# Substitutions in a minibinder against uroporphyrin-III C-methyltransferase

The target is bacterial uroporphyrin-III C-methyltransferase.

Target sequence: MFKVQRIYDFKPTEQECAVFVDRLYPRGVTKEKFSRCRWLKEVCPSRELRRFYHENPQQNYPEFVLRYRSELTNAAQRQALAELKRLEKRHSHITLLTAVKDVRHSHIPVLLQALADSE

Starting binder: SKKEEEKFFNWLVEQNKKYGVKFALLIDGDGNHILIMRLPSGKTVIKVAKKKSDTDADKVRQLNELKAAALKVLAKVKKAQQQ

None of these binders has been made or tested; all structures and effects on binding are computed.

## Step 1: G29W

Against the starting design, G29W is predicted to bind far worse. G29 sits in a binder loop and forms a backbone hydrogen bond with the target's K101. With tryptophan there, the binder cannot be placed reliably on the target. Glycine fits tight spaces and adopts backbone angles that other residues resist, so the loop may need its smallness, its flexibility or both. The starting design stays.

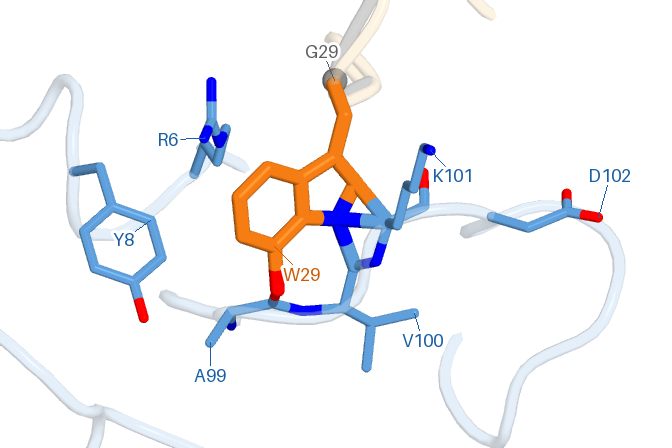
G29W near target residues R6, Y8 and A99 to D102, with the old side chain gray, the new one orange and the target's residues blue. Here and below, any dashes link polar atoms that lie close in one sampled model; the discussion ignores those that don't recur across predictions.

## Step 2: L25Y

L25Y likely makes a much looser binder, according to the prediction, and is dropped. L25, on the binder's first strand, pairs its backbone with the target's F2 and V4. Tyrosine only grazes target K3 and V4. The binder also loses the backbone bond from I27 to V4, the salt bridge from E5 to K3 and the contact from L26 to L112. The polar hydroxyl may be hard to accommodate here, pulling the strand out of line.

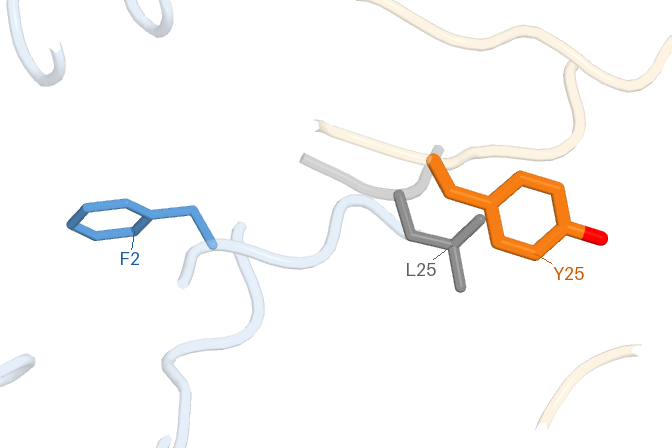
L25Y beside the target's F2.

## Step 3: A24G

A24G seems to diminish predicted affinity sharply, so alanine stays. On the first strand, A24 rests against L112 in a target helix; with glycine, no dependable bound arrangement emerges. Losing the methyl group probably leaves a gap, and glycine's flexibility may also unsettle the strand.

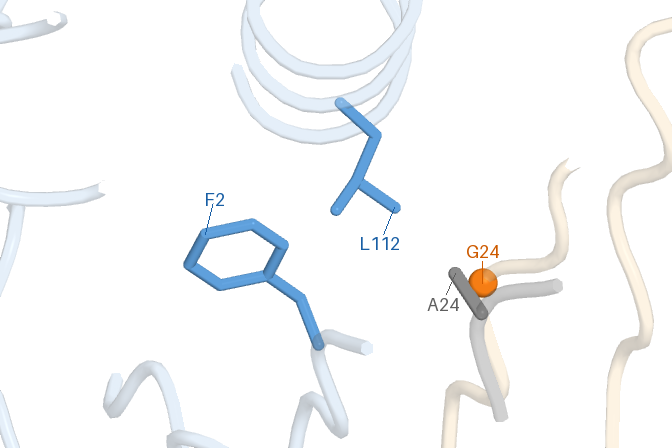
A24G with target residues F2 and L112.

## Step 4: V48D

It would seem that V48D leaves computed affinity higher. Valine, on the binder's third strand, lies against the target's R104. Aspartate forms a salt bridge with that positively charged loop residue, which plausibly outweighs the loss of a hydrogen bond from binder R38 to target Q113. This variant becomes the best design so far.

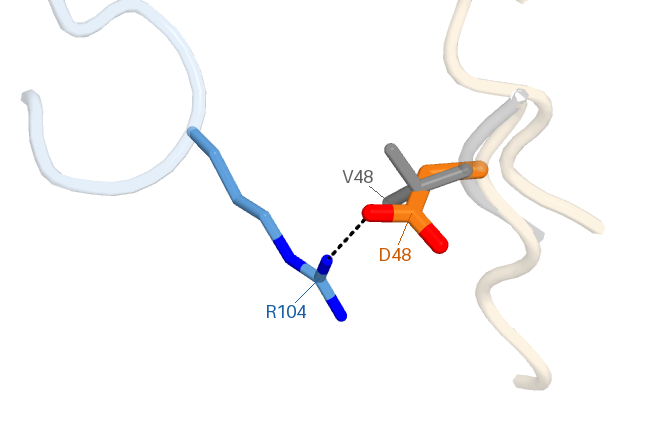
V48D beside the target's R104.

## Step 5: D28A

If D28A is applied, binding is expected to fall steeply. D28, at the end of the first strand, touches the target's V103, whereas alanine makes no lasting contact. The binder's D30 also loses its salt bridge to K101, and its L26 parts from L112. Aspartate often stabilizes turns, so it may be shaping the adjoining loop. D28 is retained.

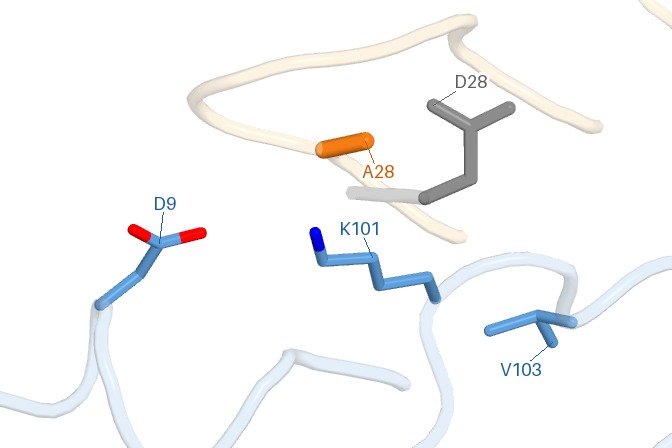
D28A with target residues D9, K101 and V103.

## Step 6: L25K

With L25K, modelled affinity decreases greatly, and the substitution is set aside. Lysine keeps the backbone bond to target V4 but loses the one to F2. As with tyrosine, the binder's E5, L26 and I27 lose interactions too. A charged group seems unwelcome here: even a residue that binds through its backbone can depend on the right kind of side chain.

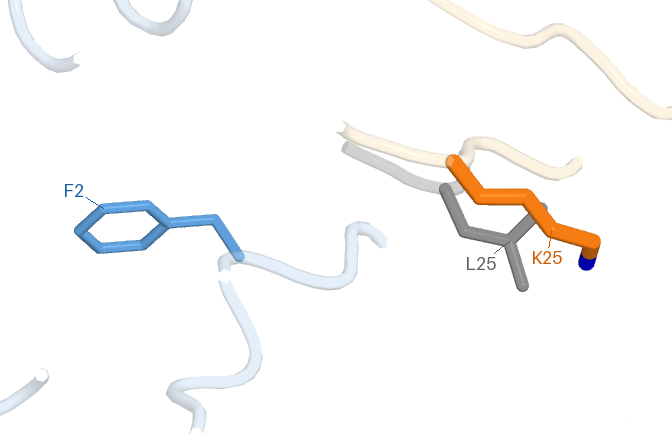
L25K next to the target's F2.

## Step 7: L26T

Compared with the best design so far, L26T is predicted to be far worse. Leucine reaches from the first strand into a nonpolar patch formed by the target's V4, V103 and L112. With threonine, the binder's position becomes uncertain. This shorter, more polar side chain probably cannot fill the patch, and leucine stays.

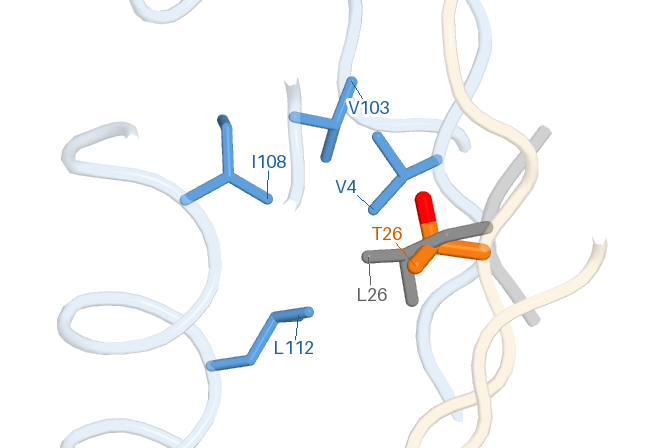
L26T among target residues V4, V103, I108 and L112.

## Step 8: L12A and Q62M

Together, L12A and Q62M are predicted to make a tighter binder. In the first helix, L12 lies against the target's M1, which alanine only brushes. Position 62, in the second helix, has no consistent target contact before or after. Binder E5 settles against target K3, while contacts from the binder's D28 to V103, I36 to P109 and T44 to Q113 disappear. These changes do not explain the gain, and neither substitution can be credited alone. Both are carried forward.

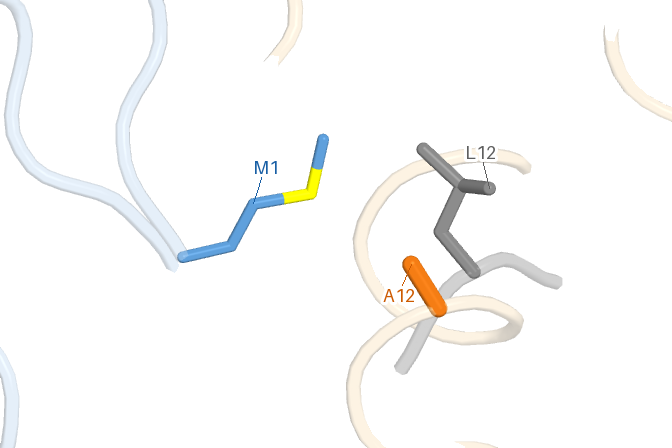
L12A beside the target's M1.

## Step 9: L25G and D30N

L25G with D30N seems to diminish computed affinity severely, and neither is kept. Beforehand, L25 pairs with the target's F2 and V4, and the loop residue D30 forms a salt bridge with target K101. Afterwards there is no trustworthy placement to inspect. Glycine may loosen the strand and asparagine removes a charge, but their effects cannot be separated.

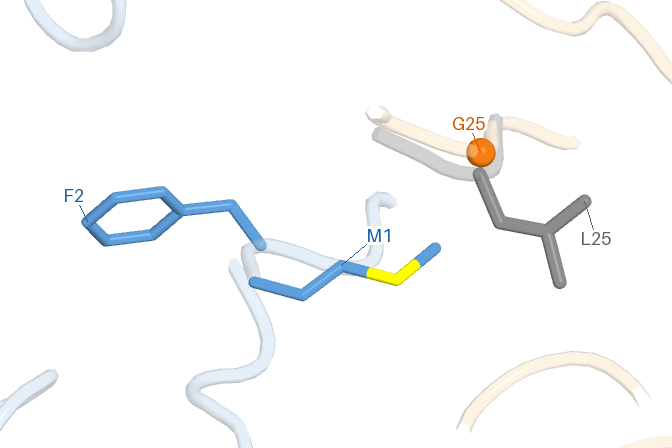
L25G with target residues M1 and F2.

## Step 10: L26F

L26F appears to leave predicted affinity much lower. The ring still touches the target's V4 and V103 but trades L112 for Q5 and R6. The binder's I36 and I46 gain contacts, yet its G29 and D30 let go of K101, and its K22 loses a hydrogen bond to the A116 backbone. A broad, rigid ring may shift the binder away from these anchors. Leucine remains.

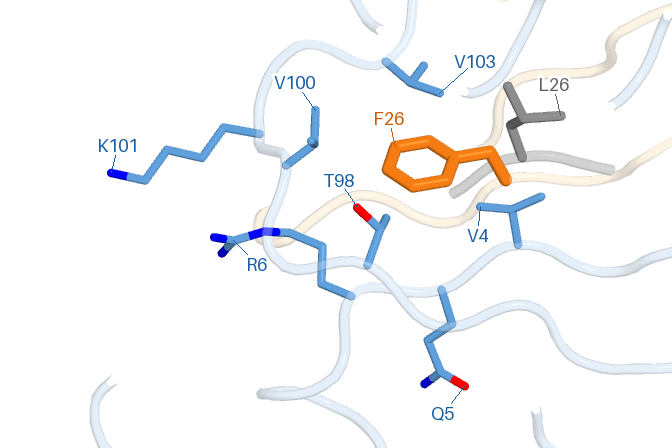
L26F with target residues V4, Q5, R6, T98, V100, K101 and V103.

## Step 11: I36M

If I36M is applied, predicted binding goes up. On the second strand, isoleucine hardly reaches the target's L112, while methionine lies along P109, L112 and Q113 of the target helix. Its longer, unbranched side chain probably follows that surface better. Binder D28 regains V103, T44 regains its hydrogen bond to Q113, and I46 replaces I34 against target R104. I36M joins the best design so far.

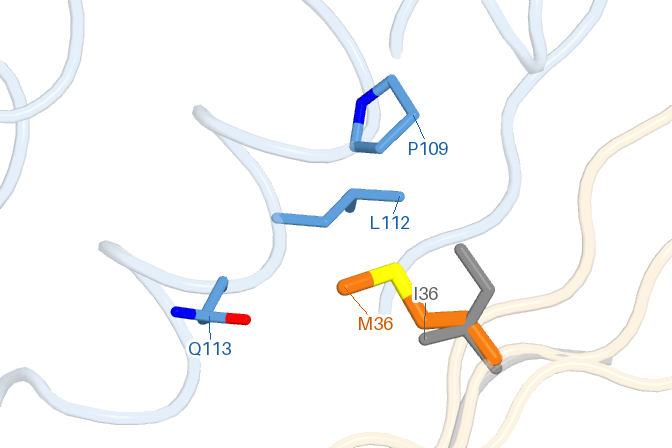
I36M with target residues P109, L112 and Q113.

## Step 12: L25F

With L25F, affinity is expected to stay about level, so leucine is kept. Phenylalanine preserves the backbone bonds to target F2 and V4 and adds contact with K3, although binder L26 loses V103. Bulk alone therefore seems a poor explanation for L25Y. The hydroxyl is the likelier cause, with the caveat that the two rings are tried in different versions of the binder.

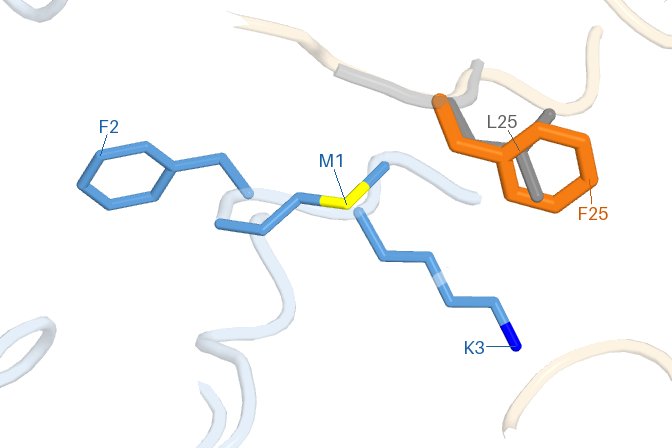
L25F beside target residues M1, F2 and K3.

## Step 13: R38N

Against the best design so far, R38N is predicted to be roughly equivalent and is not adopted. On the second strand, arginine touches the target's Q113 and A116 and forms a salt bridge with D117. Asparagine keeps A116 and hydrogen-bonds to Q113. Either this compensates, or the salt bridge contributes little, as is common for charges exposed to water.

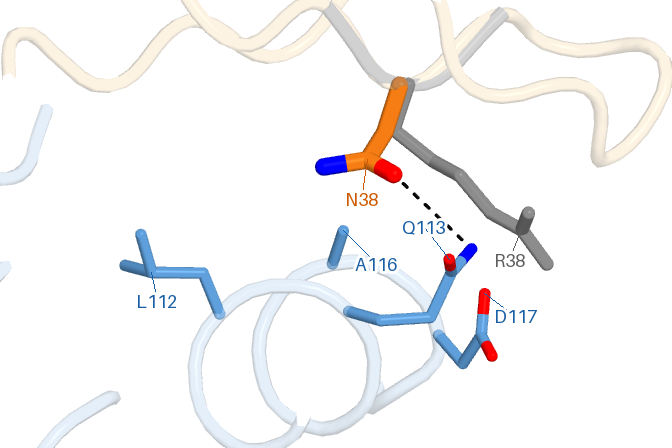
R38N with target residues L112, Q113, A116 and D117.

## Step 14: A24L

A24L is modelled as a far looser binder. Leucine still meets the target's L112, but nearby binder residues lose contacts: F23 with M1, L26 with V103 and M36 with Q113. The larger side chain may wedge the surfaces apart. Taken with A24G, this suggests a space sized for alanine, which stays.

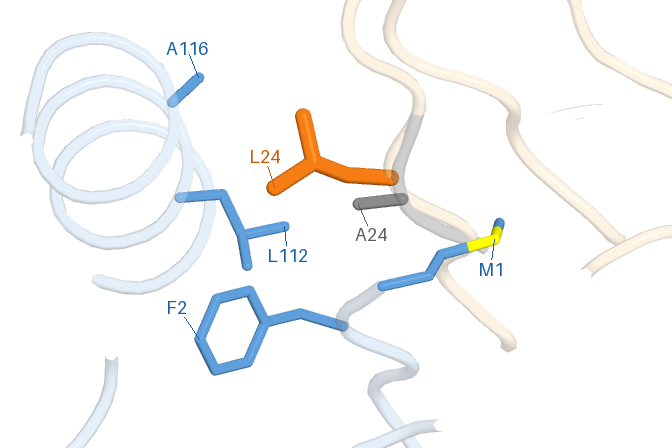
A24L among target residues M1, F2, L112 and A116.

## Step 15: F9I and R38D

F9I with R38D seems to leave predicted affinity about intact, and the pair is not carried forward. In the first helix, isoleucine keeps phenylalanine's contacts with target M1 and H93 but loses K3. D38 touches target A116 without arginine's Q113 contact or D117 salt bridge, and binder I34 returns to R104. Unless the substitutions offset each other, even reversing the charge at position 38 matters little.

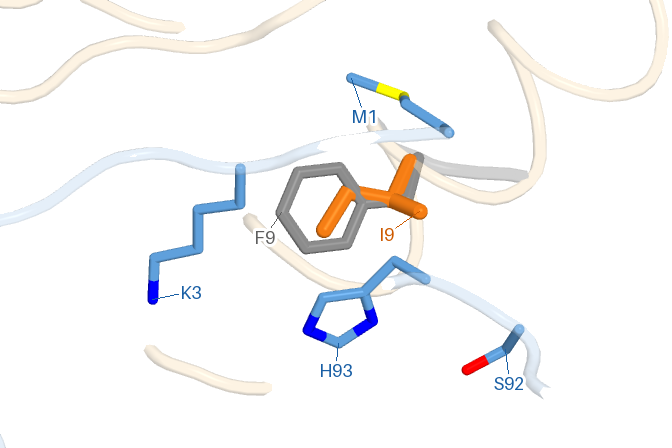
F9I with target residues M1, K3, S92 and H93.

## Step 16: F9R

It would seem that F9R leaves computed affinity about where it was, so F9 stays. Arginine covers the target's M1, K3 and H93 as phenylalanine does, and adds hydrogen bonds to the backbone of M1 and I94. Its long carbon stem may stand in for the ring, while the new bonds perhaps only repay the cost of removing water from its charge.

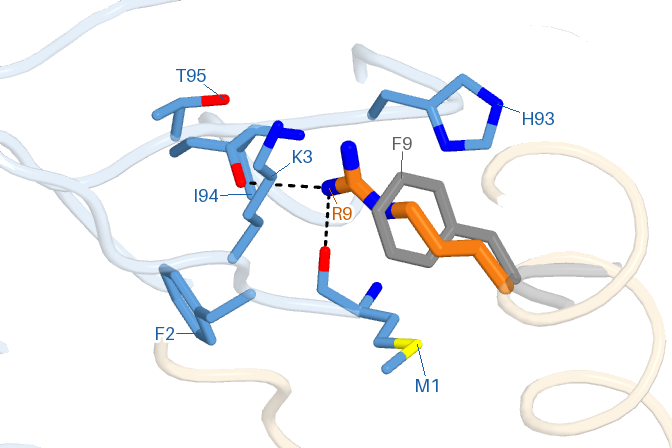
F9R with target residues M1 to K3 and H93 to T95.

## Step 17: L26Y and I46V

If L26Y and I46V are applied together, predicted binding drops steeply, and both are discarded. Tyrosine retains leucine's contacts with target V4, V103 and L112, while the shortened residue 46 on the third strand now only skims R104. Binder D28 loses V103, and M36 loses P109 and Q113. Crowding by the ring would agree with L26F, but I46V may share responsibility.

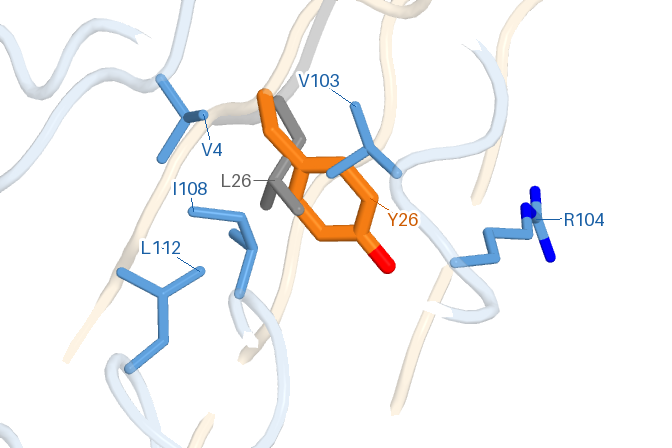
L26Y among target residues V4, V103, R104, I108 and L112.

## The design with L12A, I36M, V48D and Q62M

The best design overall comes from step 11. It is predicted to bind far better than the start, and its interface is modelled with confidence.

Final binder: SKKEEEKFFNWAVEQNKKYGVKFALLIDGDGNHILMMRLPSGKTVIKDAKKKSDTDADKVRMLNELKAAALKVLAKVKKAQQQ

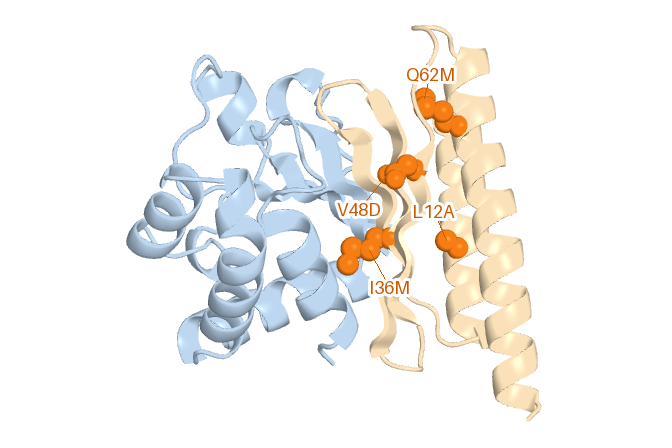
The whole final complex, with the target pale blue, the binder pale orange and the side chains that differ from the start as orange spheres.

## What this target wants from a binder

The predictions favor a first strand that pairs, through the backbone of binder residues 25 and 27, with the target strand carrying F2 and V4. They favor alanine at binder position 24, a nonpolar leucine or phenylalanine at 25, and leucine at 26 against the target's V4, V103 and L112. The binder's D28 and G29 are best preserved beside the target loop holding K101 and V103.

Around this center, the predictions favor flexible methionine at binder position 36 against the target helix, and negatively charged aspartate at 48 opposite R104. Binder positions 9 and 38 accept varied chemistry, while A12 and M62 are supported only as a pair.

The changes to avoid are shrinking or enlarging residue 24, a polar or charged tip at 25, threonine or an aromatic ring at 26, alanine at 28 and bulk at 29. Wherever such variants can be placed on the target, they also cost other binder residues their contacts, so a substitution is best judged across the whole interface.